Antibody mutations at the FKBP-type domain of trigger factor

The target is the FKBP-type prolyl isomerase (PPIase) domain of trigger factor from Finegoldia magna, and the binder is an antibody Fv. All structures and outcomes described here are computed, and none has been measured in an experiment.

Target sequence: NDTVSINFKGFVDDKAFDGGEAEDYELVLGSHTFIPGFEEQIVGHNAGDEFDVNVKFPEDYHEDSLKGKDAKFECKINSIKEKVLP

Starting design: VH: QVQLQQSGPGLVKPSQTLSLTCGISGDSVSRRYMAWNWLRQSPSRGLEWLGRTYYSSSWHNDYAVSMKSRITINPDTSRNQFSLQLNSVTPEDTAVYYCARSPSDLLFPRSVNFDVWGRGTLVTVSS VL: QSVLTQPPSASGTPGQRVTISCSGSSSNIRSFFVNWYQQVPGKPPKLLIYYSKSRASGVSDRFSGSKSGTSASLAISGLQSEDEADYYCEAFDQSLDSHVFGGGTKLTVL

The two are predicted to dock like this:
């Protein structure tokens, strides 16, 4: 349930794709709203870590160029904040 | 080609419920990774997002915090449409109301765009 | 009051380049993509730019978007008379849990 500030840049077939990158994005762990497999690969990393995340877009995704494709995200954790919600 | 067709009354009395319907052609209201939105536009407040409905394992709604106490958005899969109900209207609710489609992105589920819009329905709230 | 701030008007002559600014905050533009919409009088908004810099299908490459920090910009090069319209920026705001729009910029082509 922690909030992670993360930079990431995604690649499909070794090419960066539009909408696949972010800086200082706040991701709430445990929300399960992000692409399947992504959150699980962040667990165990610390602030300042740089690592790859490998996931697969669903076959029925809305974007034709991404449907069923394997994607690699180059990630960096900027900070980790404990949950502050009521 | 996706098209959104709005219907509903253009005049509503204060304290009553504003009801609008948006029909969908060329897509499905239950299509995965798509969301169905209501917005409105007035001279005094400009463009405002009101809320959305979408299907992801079950039906979900997200409403603007300012609207949560008065708003309901419902899908109708049998007619391939979705509706807006806004309770207890006042003249401040007078606006052009739009329905719009947005992708329900797996990377940015809340940071999306409105890629298809209905033509708009002017709703006037007055006695 | 709009959460995102745009100049209320902008102008240029045919062939010129014009930019329209959009100023936000750490709760919106800093963290989330900016979208831009064009609205011709009497019509609904039309998506021009999404993901801060990607052009929507059928949109001329004369339109470009950019984002830096808490601000975004829409640039229109080779200005044409049909570019006369209202332009809105939009982003998700996490503190309001809502999509927010700028107040709009009325572009006049002189």

Residues are numbered sequentially along each chain, without an antibody numbering scheme. The starting design lays its CDR-H3 loop on an aromatic-rich patch of the target. Heavy-chain L106 rests against target I35, P58 and Y61, heavy-chain L107 against target F34, I35 and F73, and heavy-chain F108 against target F8, A22 and Y25. On one flank, heavy-chain R32 and Y33 meet the target loop spanning P58 to H62. On the other, the light chain reaches target D18, G19 and Y25. Each step mutates the best design so far, called the template, and is compared with it.

Step 1. Light-chain S31G removes a CDR-L1 hydroxyl group from a position that only grazes target D24 and Y25. Predicted affinity is about unchanged, and the template stays. The glycine brushes the same residues and target E26, so the serine side chain probably contributes little in this pose.

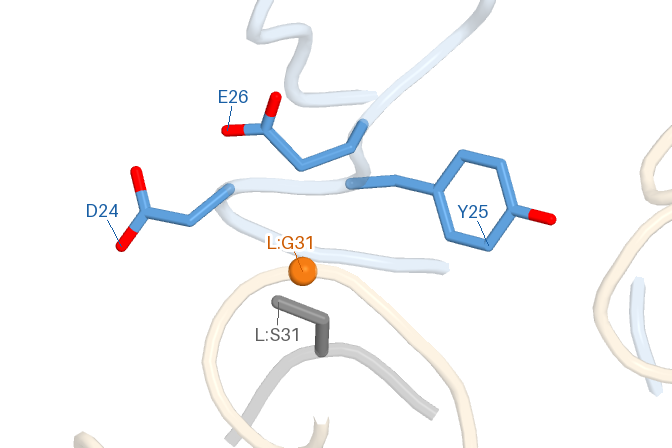
Light-chain S31G beside target D24, Y25 and E26, with the old side chain in gray, the new residue in orange and target residues in blue. Only one of the repeated predictions is pictured each time, with dashes for its possible hydrogen bonds; the discussion ignores those that don't recur across predictions.

Step 2. Heavy-chain Y33G deletes the CDR-H1 ring that lies against target P58, D60, Y61 and H62. The variant is predicted to bind much more weakly and is dropped. It has no reliable pose. The tyrosine likely anchors this flank, offering a broad surface that glycine cannot supply.

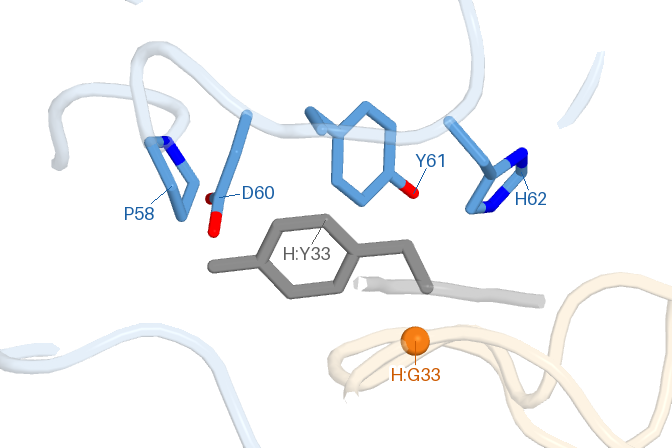
Heavy-chain Y33G with target P58, D60, Y61 and H62.

Step 3. Light-chain K53D reverses the charge of a CDR-L2 residue that has no consistent contact with the target. The result is inferior by the score, so lysine stays. The variant cannot be placed with confidence, and contacts do not explain the loss. One possibility is that the acidic target repels added negative charge from a distance.

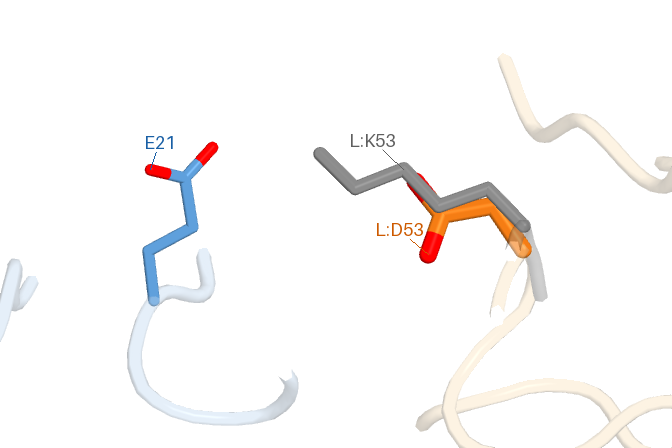
Light-chain K53D, shown with target E21.

Step 4. Heavy-chain R31F in CDR-H1 comes with heavy-chain D105S in CDR-H3. The arginine skims target H62, while the aspartate hydrogen-bonds to target Y61. Predicted affinity falls sharply, and neither mutation is kept. No dependable pose emerges. Losing the hydrogen bond may matter, but the two effects cannot be separated.

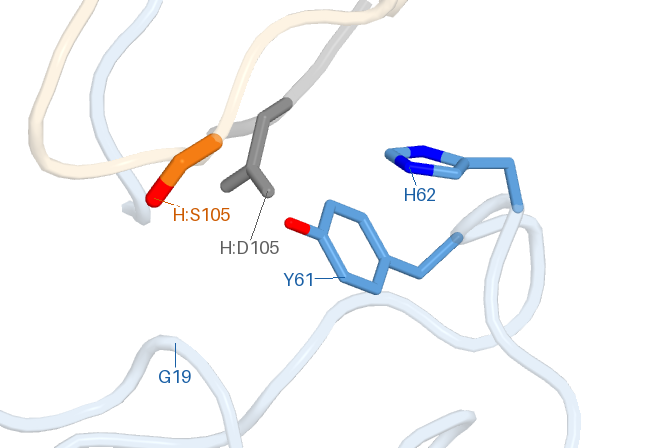
Heavy-chain D105S with target G19, Y61 and H62.

Step 5. Heavy-chain P109R replaces a CDR-H3 proline resting on target T33, and light-chain F32N replaces a CDR-L1 ring resting on target Y25. The pair is predicted to bind more tightly and becomes the template. Heavy-chain R109 makes a backbone hydrogen bond with target Y25 and lies against V28, while light-chain N32 keeps only a faint contact with target Y25. Light-chain Q94 also reaches target E26. Closer engagement of this target strand plausibly explains the gain, though neither mutation can take the credit alone.

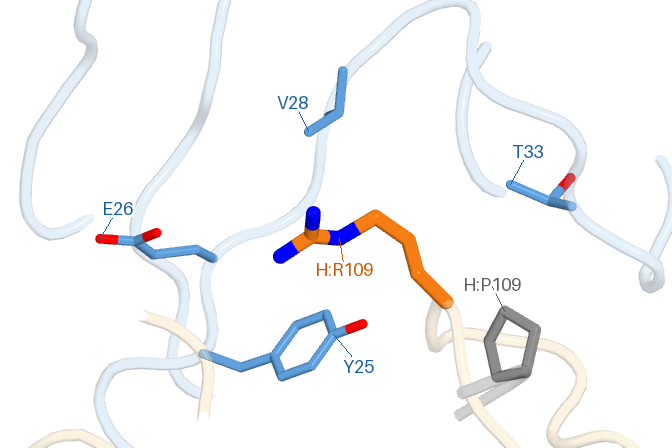
Heavy-chain P109R among target Y25, E26, V28 and T33.

Step 6. Heavy-chain D105K puts a long, positive side chain in place of the aspartate, which now only brushes target Y61. The variant is far inferior by the score and is discarded. Its pose is uncertain. So faint a contact hardly accounts for the loss, which suggests that the aspartate may help shape CDR-H3.

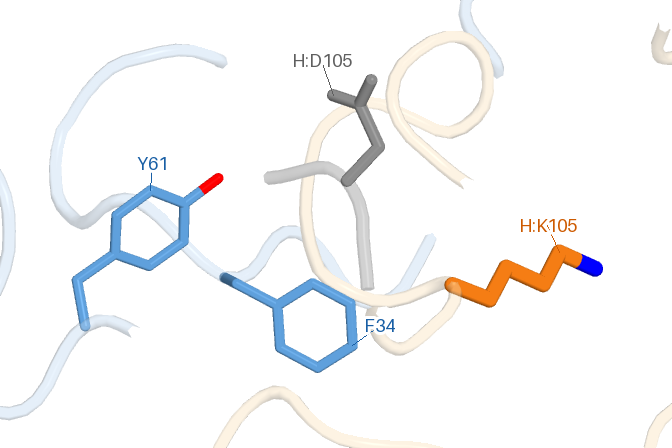
Heavy-chain D105K laid onto the template's pose, with target F34 and Y61.

Step 7. Heavy-chain D105N and light-chain N32S alter residues in marginal contact with target Y61 and Y25, respectively. Predicted affinity falls steeply, leaving the template as it is. Again there is no trustworthy pose. Asparagine keeps roughly the shape of aspartate without its charge, so the charge may be important, although the light-chain mutation could also be responsible.

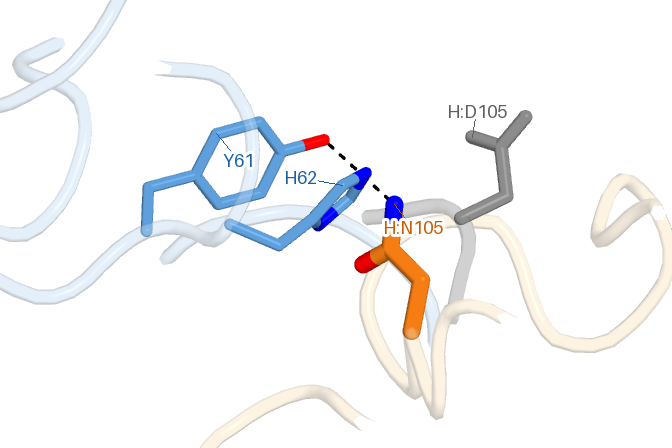
Heavy-chain D105N near target Y61 and H62.

Step 8. Heavy-chain R109Y exchanges the arginine that contacts target Y25 and V28 for an aromatic residue. This design is predicted to bind more weakly, and arginine is retained. The tyrosine settles on target T33, as the original proline does, and gives up both strand contacts. This supports the idea that arginine helps by engaging the strand.

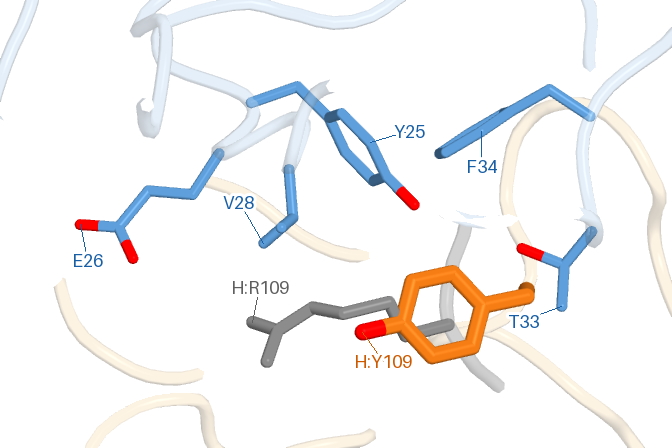
Heavy-chain R109Y with target Y25, E26, V28, T33 and F34.

Step 9. Heavy-chain L106R changes a leucine nestled among target F34, I35, P58 and Y61, while light-chain Y51L changes a CDR-L2 tyrosine lying on target D18 and G19. The combination is far inferior by the score and is set aside. The binder shifts, with the arginine against target T33 and the new leucine scarcely reaching D18 and G19. The hydrogen bond from light-chain S54 to target D18 disappears. A charge probably suits the hydrophobic patch poorly, but losing the tyrosine may hurt too.

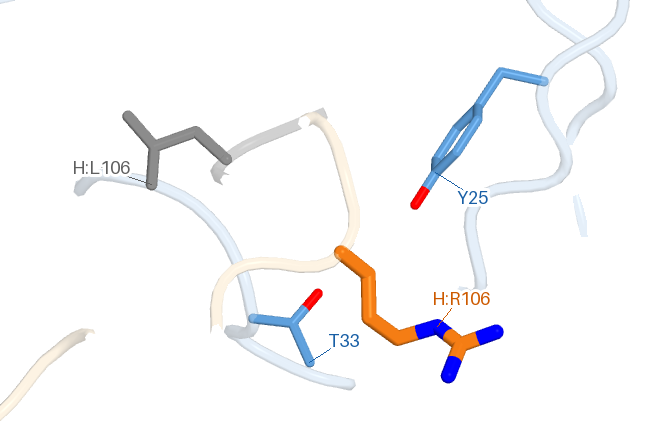
Heavy-chain L106R with target Y25 and T33, the template laid onto the variant's pose.

Step 10. Heavy-chain L107F enlarges a leucine touching target F8, F38 and F73. Alongside it, light-chain S31G removes a serine that now hydrogen-bonds to the backbone of target E23 and D24. The result is about level by the score, so the template stands. The phenylalanine meets target F8, Y25, L27, F34 and F38, but the glycine loses the hydrogen bonds, and heavy-chain F108 leaves target F8 and A22. Gains and losses may be cancelling.

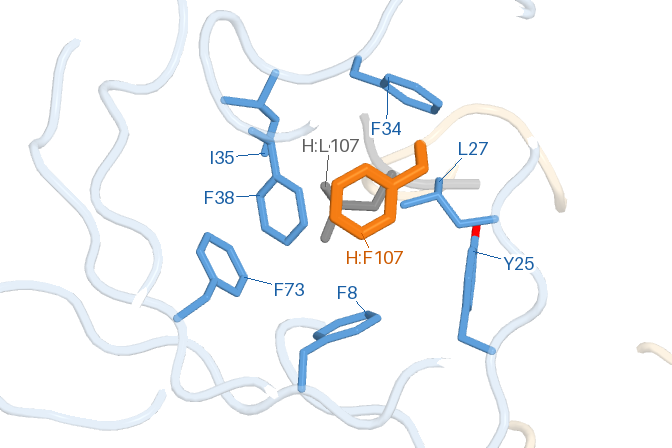
Heavy-chain L107F among target F8, Y25, L27, F34, F38 and F73.

Step 11. Heavy-chain L107Y puts tyrosine in place of the same leucine, which touches target F8, F38 and F73. Predicted affinity falls, and the mutation is not kept. The ring lies instead against target F34, I35 and Y61, while heavy-chain L106 loses its hold on the latter two. The polar hydroxyl may be unwelcome among the target's phenylalanines, steering the ring into its neighbor's space.

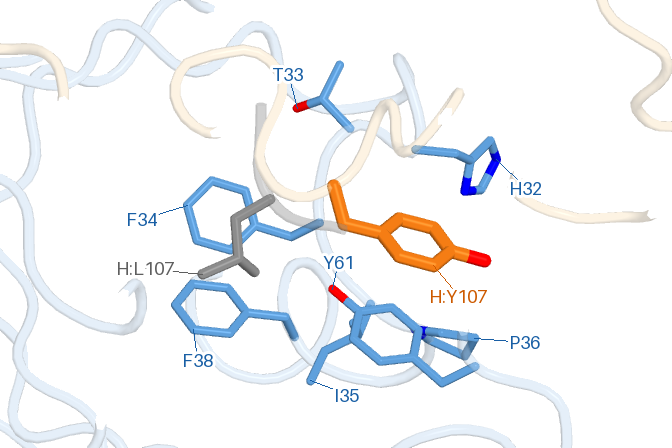
Heavy-chain L107Y with target residues including F34, I35, F38 and Y61.

Step 12. Heavy-chain Y33E replaces the ring on target P58, D60 and Y61, and light-chain R30T replaces a CDR-L1 arginine that forms a salt bridge with target D24. The variant is predicted to bind far more weakly and is rejected. Its placement is unresolved. Either mutation could be costly, since one brings an acid toward target D60 and the other removes a favorable charge pair.

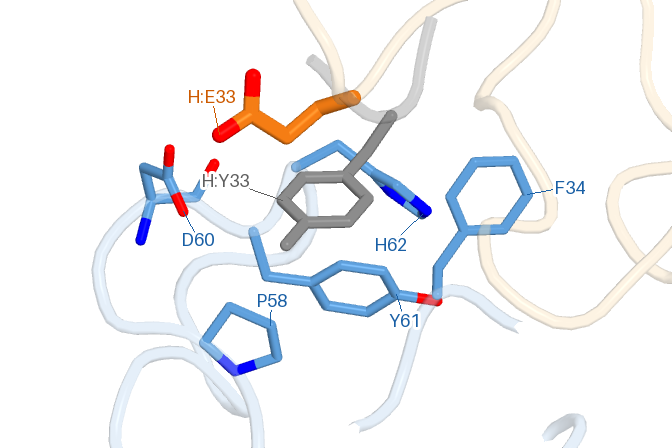
Heavy-chain Y33E laid onto the template's pose, with target P58, D60, Y61 and H62.

Step 13. Heavy-chain L106F enlarges the leucine that sits against target F34, I35, P58 and Y61. Predicted affinity rises, and this design becomes the template. The ring keeps target I35 and Y61 and reaches the strand residues F8, F57 and F73, with backbone hydrogen bonds to I35 and Y61. Nearby, heavy-chain L107 and R110 come against target Y25. Phenylalanine appears to fill the aromatic pocket more fully than leucine.

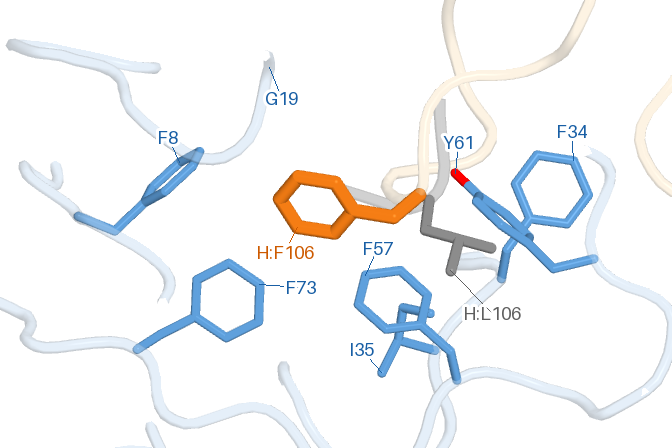
Heavy-chain L106F among target F8, I35, F57, Y61 and F73.

Step 14. Heavy-chain L107F now comes alone, replacing a leucine that contacts target Y25, L27 and T33. The design is superior by the score and is carried forward. The ring retains target Y25 and L27, adds F8, F34 and F38, and the residue makes a backbone hydrogen bond with T33. Broader nonpolar packing is the likely benefit. The contrast with step 10 could reflect the neighboring heavy-chain F106, the retained light-chain S31, or both.

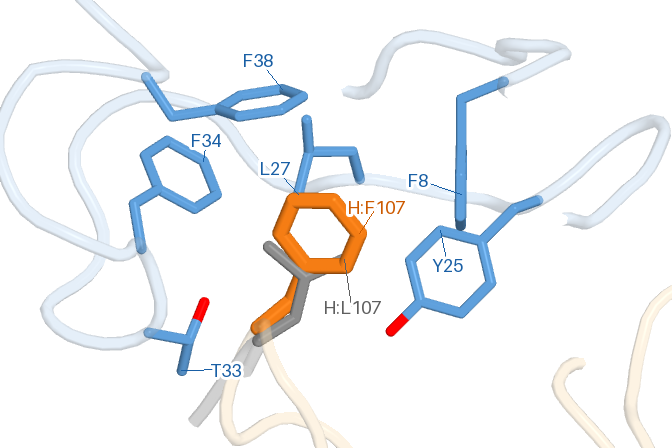
Heavy-chain L107F with target F8, Y25, L27, T33, F34 and F38.

Step 15. Heavy-chain R110A shortens a CDR-H3 arginine lying against target Y25, and light-chain F33E puts an acid at a CDR-L1 position that now lacks steady target contact. Predicted affinity falls a long way, so both are discarded. The pose moves, and heavy-chain F106 loses target F57 and F73. The alanine still meets target Y25, while the glutamate grazes target G19 and E21. Disturbed pocket packing may explain the loss, but this pair alone cannot show which mutation causes it.

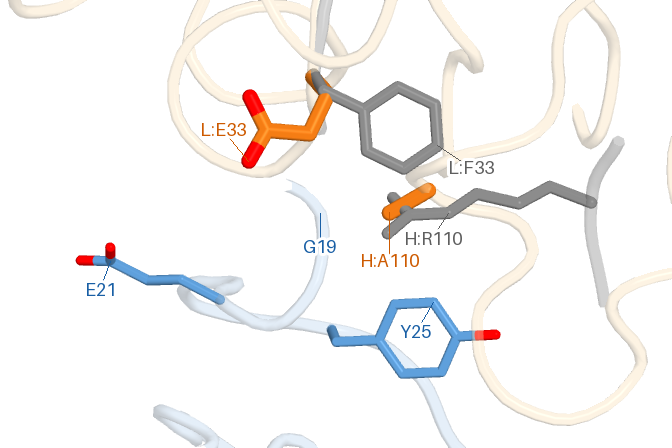
Heavy-chain R110A and light-chain F33E with target G19, E21 and Y25, the template laid onto the variant's pose.

Step 16. Light-chain F33E is made by itself, replacing the ring that has no stable target partner. It is far inferior by the score, and phenylalanine stays. The glutamate just reaches target E21, the binder shifts, and heavy-chain F106 loses target I35 and F57. Repulsion from the acidic target loop is a plausible cause, as is lost support between the antibody's own loops.

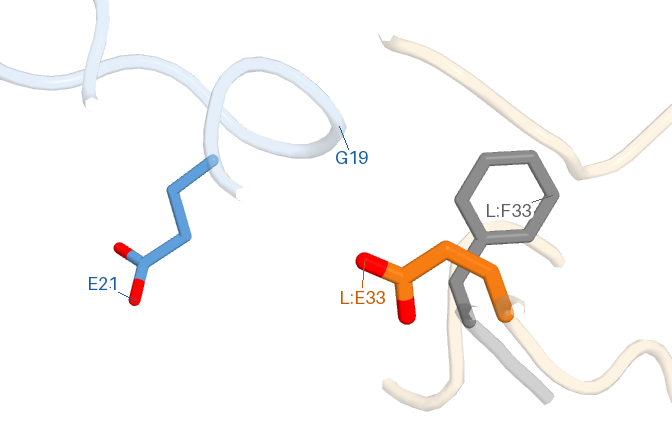
Light-chain F33E beside target G19 and E21.

Step 17. Heavy-chain R110A, also by itself, trims the arginine on target Y25. The variant is predicted to bind much more weakly and is dropped. Alanine hardly reaches that ring, and heavy-chain R109 and light-chain Q94 both lose hydrogen bonds to the backbone of target E26. The arginine may brace this edge of the interface while complementing the target's negative charge. Each mutation from step 15 is thus costly alone.

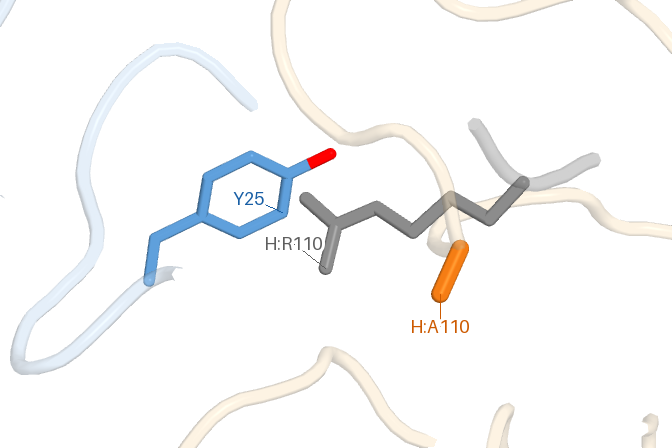
Heavy-chain R110A next to target Y25.

Step 18. Light-chain N32V places a branched, nonpolar side chain where asparagine lightly touches target Y25. Predicted affinity falls, and the template is retained. Valine sits more fully against target Y25, but light-chain S31 loses its hydrogen bond to the backbone of target D24 and gains a backbone-to-backbone bond with E23. The added packing may come at the price of a less favorable CDR-L1 arrangement.

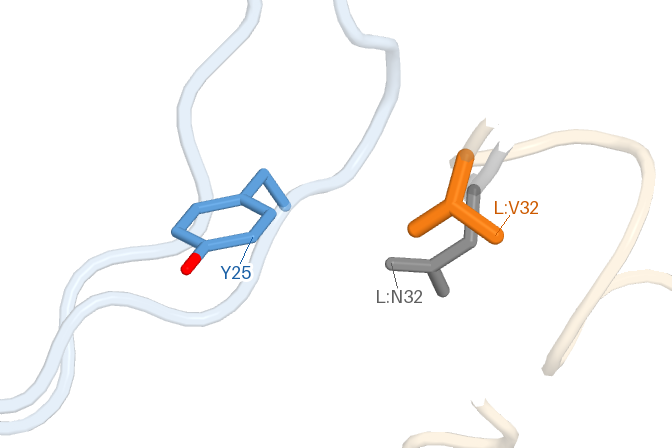
Light-chain N32V next to target Y25.

The best design overall is the template from step 14, carrying heavy-chain L106F, L107F and P109R with light-chain F32N. It is far superior to the starting design by the score, and its interface is predicted with moderate confidence.

Final design: VH: QVQLQQSGPGLVKPSQTLSLTCGISGDSVSRRYMAWNWLRQSPSRGLEWLGRTYYSSSWHNDYAVSMKSRITINPDTSRNQFSLQLNSVTPEDTAVYYCARSPSDFFFRRSVNFDVWGRGTLVTVSS VL: QSVLTQPPSASGTPGQRVTISCSGSSSNIRSNFVNWYQQVPGKPPKLLIYYSKSRASGVSDRFSGSKSGTSASLAISGLQSEDEADYYCEAFDQSLDSHVFGGGTKLTVL

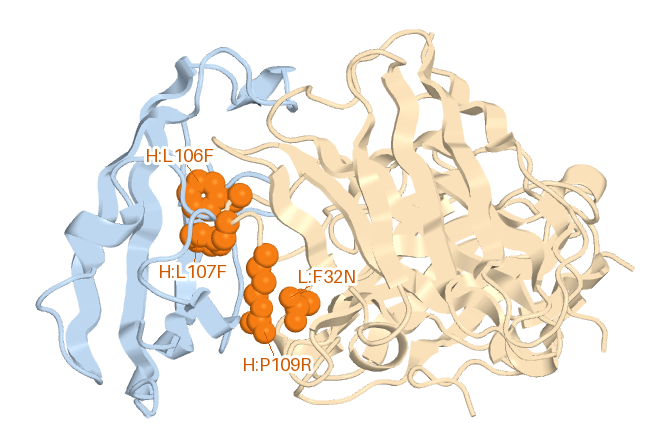
The whole final complex, with the target in pale blue, the binder in pale orange and side chains that differ from the start as orange spheres.

The predictions favor a binder that presents large, nonpolar rings to this target's aromatic patch. Heavy-chain F106 fits against target I35, F38, F57 and F73, and heavy-chain F107 against target F8, Y25, L27, F34 and F38. In the final setting leucine does less well, and tyrosine at heavy-chain position 107 is disfavored where it is tried.

Around that core, the predictions favor arginines and hydrogen-bonding groups facing the acidic rim. Heavy-chain R109 pairs with target E26, and heavy-chain R110 lies on target Y25. The modelled salt bridges from heavy-chain R32 to target D60 and from light-chain R30 to target D24 fit this pattern, though neither is tested alone. Tyrosines cover the flanks, with heavy-chain Y33 on target P58, D60 and Y61, and light-chain Y51 on target D18 and G19. At light-chain position 32, polar asparagine is preferred to valine.

The predictions argue against stripping heavy-chain Y33 or R110 down to a small residue, adding acids at light-chain positions 33 or 53, and probably placing a charge at heavy-chain position 106. They also favor keeping heavy-chain D105: it makes little direct contact, yet every variant that replaces it fares much worse.